Designing a nanobody against a bacterial DUF1330 protein

The target is a bacterial DUF1330 domain-containing protein: MAAYVIGIVRIRDPERYMQEYVPLSGPSVEQYGGRFLARGGAHEVLEGDLGADRVVIIEFDDVEAAQRWWSSPEYEAAKAKRRGASEANFFLVEGVSKLG

The starting binder is a nanobody, numbered sequentially along its chain: QVQLVESGGGLVQAGGSLRLSCAASGYTSGINIMGWYRQAPGKERELVAGINVGGGRTYYADSVKGRFTISRDNAKNTVYLQMNSLKPEDTAVYYCAALKDGPDISFYWGQGTQVTVSS

This is the structural model for those sequences.
């Protein structure tokens, strides 16, 4: 079953985020087989208060692939840069079976 | 393409006030954050204040907190920096900046406006 990593990002230093984090994070996702389904596109709050500047959705083949990426040396390097420039909530959710 | 044009810089005595403006034009759809950076002689450029254009959330550097206020006029794609209780240490070139998000993320700078605070 596919797995989805969802990022809800509040950017504190846009220059550092764009210059330091983004160039590392994109390649790390691709290297570990992730596919961006949403990457900072326009979003609309339909109910509640999300408080996000940027929303990211990444699809992986399964939960284990997502976890390998999340803890990978490549993403750990990117994660360190993101923390200096933003606050974020990231979570992993397992998708539904198309066969079941 | 996004173009950012600053105005409102100048010379002011310590304790005084200035209001900077930055107008965004061009393909502005997708701008989600606008803000101000500054660079003093011999120093690295630093973030001063930022505003989320959707929700109005603001952020300030500690050195300006309580003295500077960022605000936005949504109808005009314009952000303002009200600078009160100015100090000689605030002397710098102030740059407007915008983060445009979407299929590709991009970051834009204005040309800068000089602020000089005399003692």
């Amino acid at each position: 079953m596919a797995a989805y990593v969802i990022g809800i990002v509040r950017i504190r230093d846009p220059e550092r985020y764009m210059q330091e984090y983004v160039p590392l994070s994109g390649p790390s996702v691709e290297q570990y087989g992730g596919r961006f389904l949403a990457r900072g596109g326009a979003h609309e709050v339909l109910e509640g208060d999300l408080g996000a500047d940027r929303v990211v959705i990444i699809e992986f083949d399964d939960v284990e692939a997502a976890q390998r990426w999340w803890s990978s040396p490549e993403y750990e390097a990117a994660k360190a840069k993101r923390r200096g420039a933003s606050e974020a909530n990231f979570f992993l959710v397992e998708g539904v079976s198309k066969l079941g | 393409q996004v173009q950012l044009v600053e105005s409102g810089g100048g010379l002011v005595q310590a304790g005084g006030s200035l209001r900077l403006s930055c107008a965004a034009s061009g393909y502005t759809s997708g701008i989600n954050i606008m803000g101000w950076y500054r660079q003093a002689p011999g120093k690295e450029r630093e973030l001063v204040a930022g505003i989320n254009v959707g929700g109005g959330r603001t952020y300030y550097a500690d050195s300006v907190k309580g003295r500077f206020t960022i605000s936005r006029d949504n109808a005009k794609n314009t952000v303002y920096l009200q600078m009160n209780s100015l100090k000689p240490e605030d002397t710098a070139v102030y740059y407007c900046a915008a983060l445009k998000d979407g299929p590709d993320i991009s970051f834009y700078w204005g040309q800068g406006t000089q602020v000089t605070v005399s003692s």

The site spans the target's helical residues P14, E15, M18, Q19 and V22, strand residues R10, I11, R39, D53 and R54, and the loops around R12, G40 and G51. All structures and binding effects here are model predictions, not experimental findings.

Our first variant makes S29→Y in CDR1 with L99→M and I105→L in CDR3. S29 has no lasting contact, L99 rests against the target's P14 and M18, and I105 against M18 and V22. Are these changes predicted to help or hurt? They hurt. The variant cannot be placed reliably on the target, so there are no contacts to explain why.

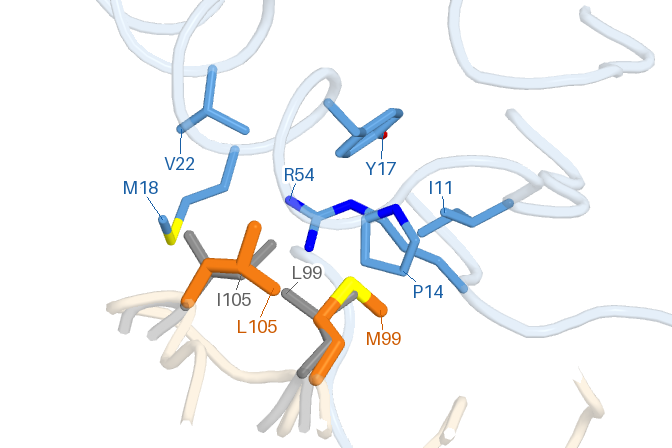
I105→L and L99→M near the target's P14, M18 and V22, with old side chains gray, new ones orange and target residues blue. In every panel, a dashed line is a polar contact in that particular model; a bond that most other predictions lack is treated as absent in the text.

The binder's D101, in CDR3, lies against the target's G40 and R54 and forms a salt bridge with that arginine. Briefly, what is D101→F expected to do to binding? Impair it. The phenylalanine touches the target's I11, G40, D53 and R54, but the added nonpolar surface apparently cannot repay the lost charge pair.

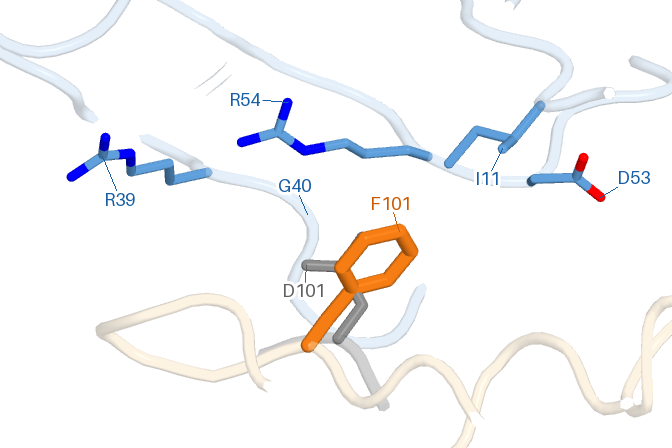
D101→F among the target's I11, G40, D53 and R54.

Now take V53→L, at a CDR2 position with no regular target contact, with L99→M, where leucine meets the target's P14 and M18. What is the predicted binding outcome? A reduction. L53 stays off the target, M99 trades P14 for I11, and the binder's R57 gains a hydrogen bond to the target's G51 backbone. These contacts do not explain the loss.

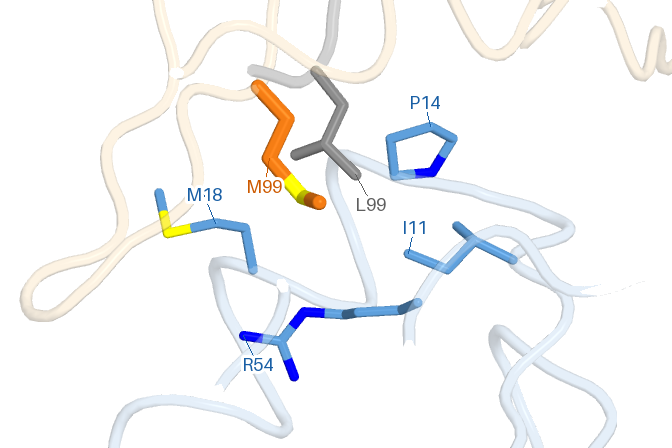
L99→M beside the target's I11, P14 and M18.

The binder's G54, in CDR2, has no side chain and no persistent contact. Is the G54→R variant modelled as a stronger or weaker binder than the running best, still the starting design? Stronger. The arginine lies against the target's A42, so its length probably extends the interface. We carry it forward.

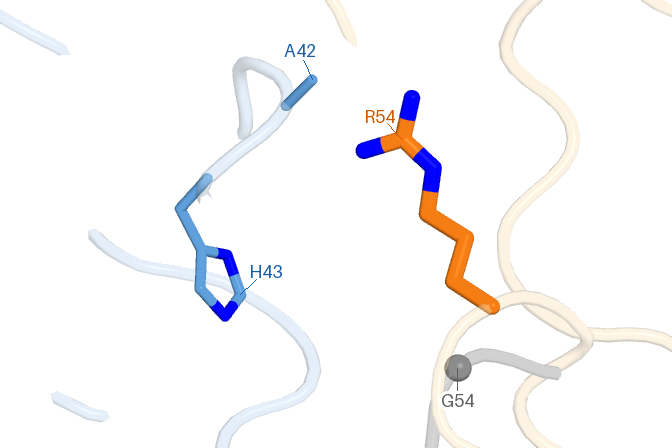
G54→R near the target's A42 and H43.

Consider N52→G and Y59→R in CDR2, together with D101→L. N52 hydrogen-bonds to the target's D53, Y59 covers I11, R12 and P14, and D101 pairs with the target's R54. Should we expect a downgrade from the running best? Yes, a large one. R59 gains a salt bridge to D53, and L101 a backbone hydrogen bond to the target's R54. But G52 only grazes D53, the charge pair at 101 is gone, and the binder's framework Y37 loses its hold on D13 and E15. Together, those losses probably outweigh the gains.

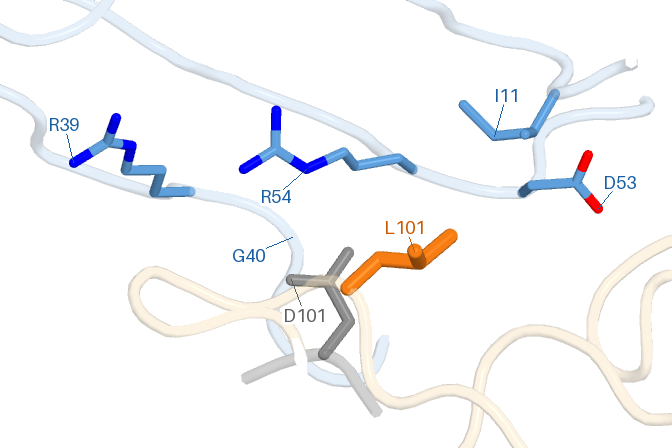
D101→L beside the target's D53 and R54.

The binder's T28, in CDR1, makes no consistent contact. Does T28→I help or hurt in the prediction? Neither. The isoleucine also stays clear of the target, which likely explains the indifference, and we keep T28.

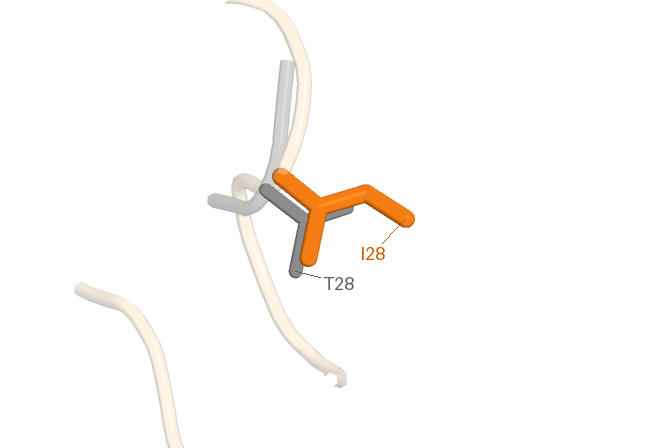
T28→I, with no target residue near enough to draw.

N52→K and D101→W replace the binder's hydrogen bond to the target's D53 and its salt bridge to the target's R54. Their computed effect on binding, in brief? They impair it severely. No dependable binding arrangement emerges. Exchanging both polar partners for bulkier residues may be the cause, but we have no contacts to check.

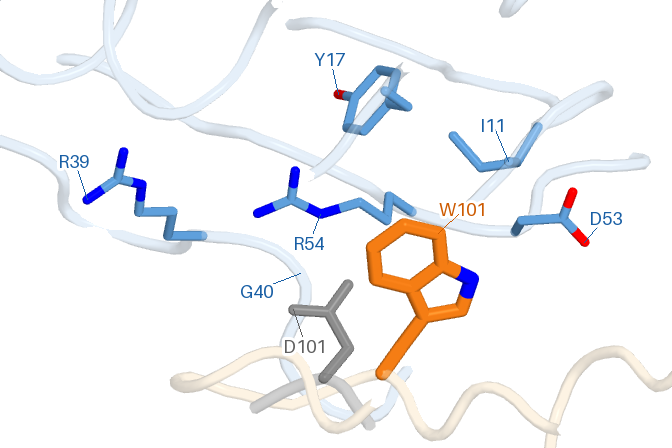
D101→W near the target's G40, D53 and R54.

Within CDR3, take L99→M, I105→Q and S106→K. L99 contacts the target's P14 and M18, I105 contacts M18 and V22, and S106 just brushes M18. What binding outcome is predicted? An improvement, and all three changes are kept. M99 adds I11, while K106 remains marginal. Q105 retains M18 and V22 and hydrogen-bonds to the side chain and backbone of the target's R39, and the binder's G102 now pairs with R39 backbone to backbone. This polar network is a plausible reason, though no change is tested alone.

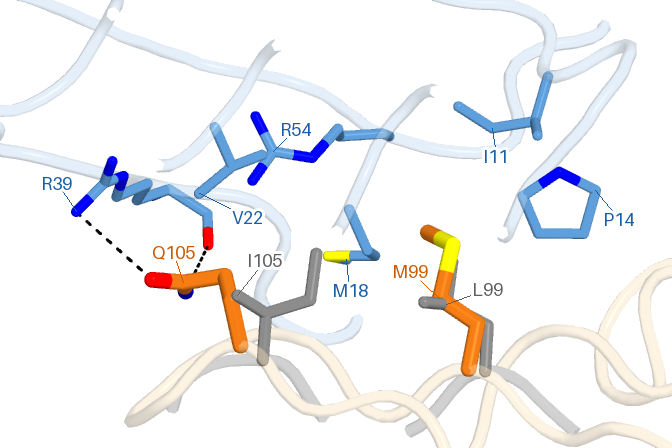
I105→Q and L99→M among the target's I11, P14, M18, V22 and R39.

Next come I33→H in CDR1, N52→K and D101→F. I33 sits against the target's I11, P14 and D53, N52 hydrogen-bonds to D53, and D101 bridges to the target's R54. Is this variant predicted to be stronger or weaker than the running best? Much weaker. K52 forms a salt bridge with D53 and F101 reaches I11, P14 and M18, but H33 keeps only D53, and the binder's N32 loses its bond to the D53 backbone. Giving up the charge pair at 101 probably contributes too.

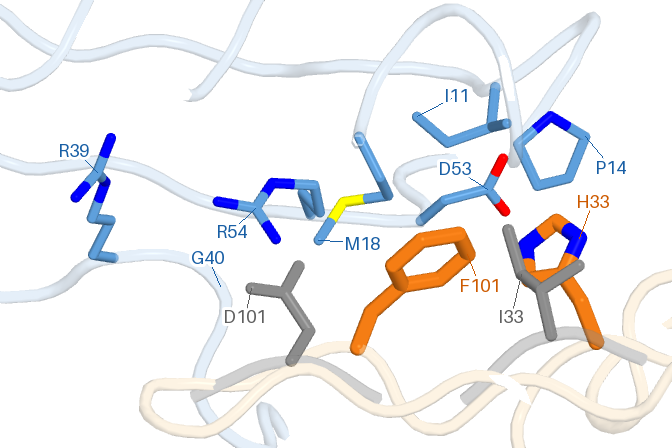
D101→F and I33→H near the target's I11, P14, M18, D53 and R54.

Suppose the binder takes R54→E, D101→N and F107→N. Its R54 touches the target's A42, D101 pairs with the target's own R54, and F107, in CDR3, covers P14, E15 and M18. Is this a predicted downgrade? Yes, a steep one. The binder shifts, E54 only skims the target, N101 lies by G41 and A42, and N107 just hydrogen-bonds to E15. Backbone bonds to R39 also disappear. Losing a charge pair and aromatic cover together may unseat CDR3.

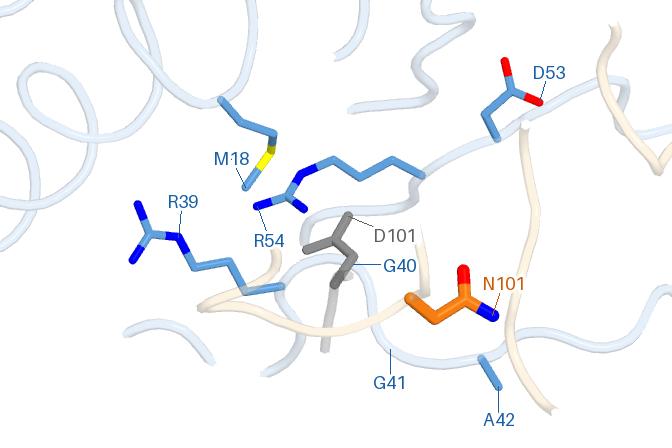
D101→N near the target's G41, A42 and R54.

In the binder's CDR2, try R54→N, R57→L and Y59→W. R54 meets the target's A42, and Y59 meets I11, R12 and P14. R57 touches R10, bonds to the I11 backbone and forms a salt bridge with D53, though it sits near the like-charged R12. Should we expect help or harm? Harm. N54 hardly reaches H43, L57 touches only G51, and W59 contacts I11 and R12, bonding to the latter's backbone. Q105 also loses its bond to the R39 backbone. The vanished arginine contacts are a likely cost.

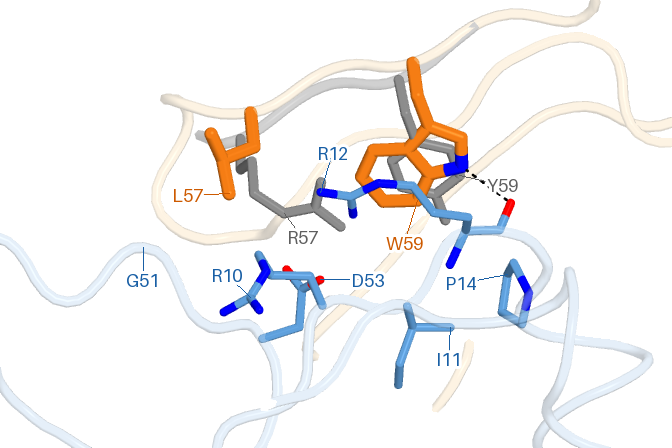
R57→L and Y59→W near the target's R10, I11, R12, G51 and D53.

Another variant combines the binder's R54→Q, D101→Y and Q105→I, at positions that engage the target's A42, R54 and R39 respectively. In short, what happens to modelled binding? It is badly impaired. Q54 bonds to the target's H43 backbone, Y101 lies by G41 and A42, and I105 meets Y17, M18 and R54. New backbone bonds to the target's R54 apparently cannot replace the salt bridge and the R39 hydrogen bonds, including that of G102.

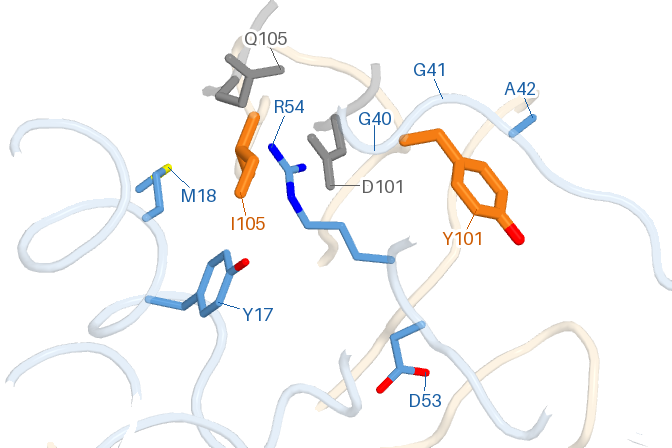
Q105→I and D101→Y near the target's Y17, M18, G41, A42 and R54.

The binder's Y59 spreads over the target's I11, R12 and P14, while P103, in CDR3, has no stable contact. What is the computed outcome of Y59→T with P103→E? An improvement, so both join the running best. T59 touches only R12, and E103 does not engage the target. The contacts do not explain this gain, and we cannot credit either change alone.

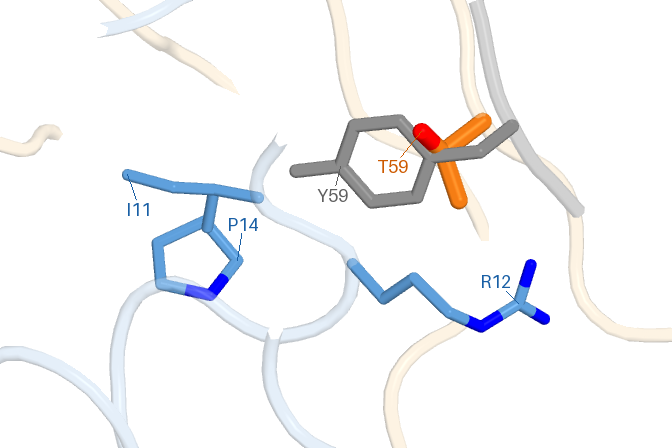
Y59→T beside the target's I11, R12 and P14.

The binder's N52 hydrogen-bonds to the target's D53, and its R54 rests on A42. With N52→W and R54→K, do we expect a stronger or weaker binder? Weaker. W52 leans on I11 and D53 without the hydrogen bond, and K54 finds no lasting partner. The binder's N32 and I33 also let go of D53, suggesting that the bulky ring disturbs its neighbours.

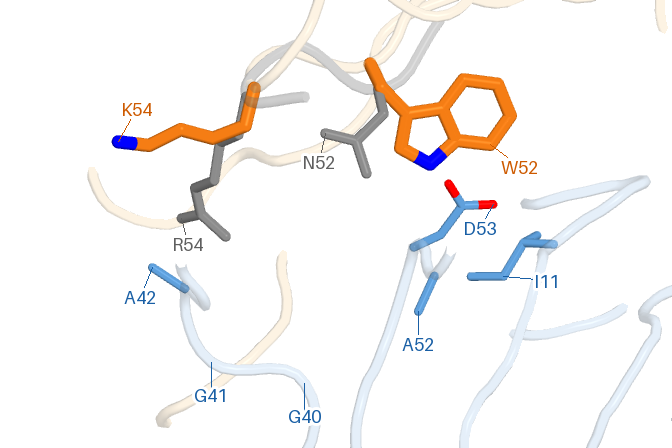
N52→W and R54→K near the target's I11, A42 and D53.

Now try I33→Y and G102→S. I33 contacts the target's I11, P14 and D53, and G102 pairs with the R39 backbone. Does the prediction mark a downgrade? It does. Both new residues keep those contacts, and the binder's R45 gains a salt bridge to E15. However, N32 switches from the target's D53 backbone to G40, and Q105 loses its bond to the R39 backbone. The added bulk may displace these neighbours.

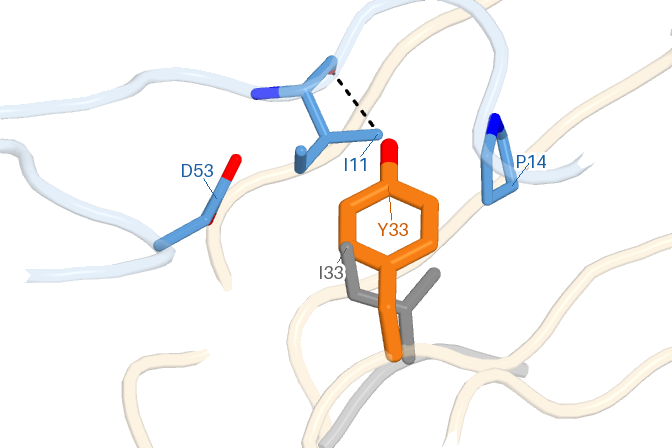
I33→Y against the target's I11, P14 and D53.

Is G102→K alone, at the glycine bonded to the target's R39 backbone, predicted to help or hurt? It hurts. The lysine keeps that bond and touches G41, and the binder's N52 gains a bond to the D53 backbone. Yet N32 and Q105 again lose their bonds to the target's backbone. Since serine accompanies the same losses, this loop may need glycine's small size or flexibility.

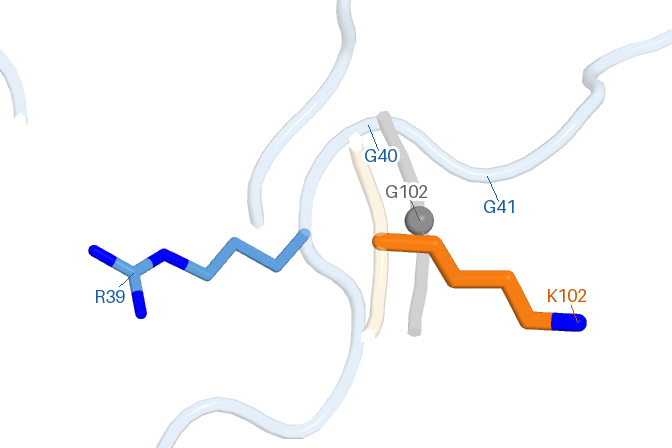
G102→K beside the target's R39, G40 and G41.

The best design overall carries G54→R, Y59→T, L99→M, P103→E, I105→Q and S106→K. It is predicted to bind far better than the start, with a confidently modelled interface.

Its sequence is: QVQLVESGGGLVQAGGSLRLSCAASGYTSGINIMGWYRQAPGKERELVAGINVRGGRTTYADSVKGRFTISRDNAKNTVYLQMNSLKPEDTAVYYCAAMKDGEDQKFYWGQGTQVTVSS

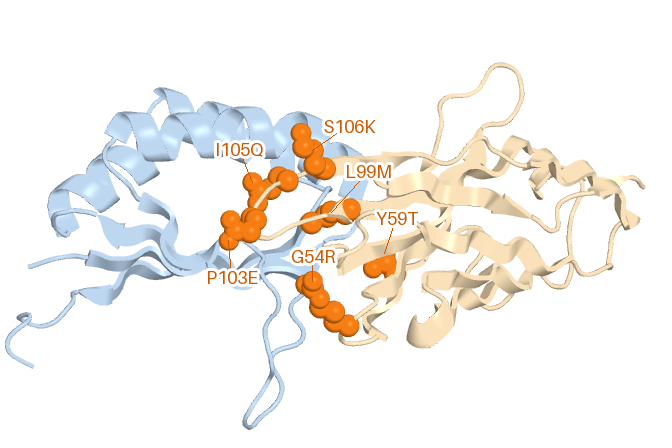
The final complex, with the target pale blue, the binder pale orange and side chains that differ from the start as orange spheres.

What, then, does this target want? The predictions favor nonpolar cover for its I11, P14 and M18, supplied by the binder's I33, M99 and F107, with framework Y37 hydrogen-bonding to D13 and E15 and W109 resting against E15. Around that patch they favor matched polar partners: aspartate at 101 for the target's R54, glutamine at 105 and glycine at 102 for R39, and N32, N52 and R57 for D53. Arginine at binder position 54 adds reach to A42, while 59 needs no aromatic ring.

The predictions argue against removing the charge at 101, adding a side chain at 102, or replacing I33 or N52, although those two are changed only alongside other residues. Extra contact is seldom favored here when it costs an established salt bridge or hydrogen bond.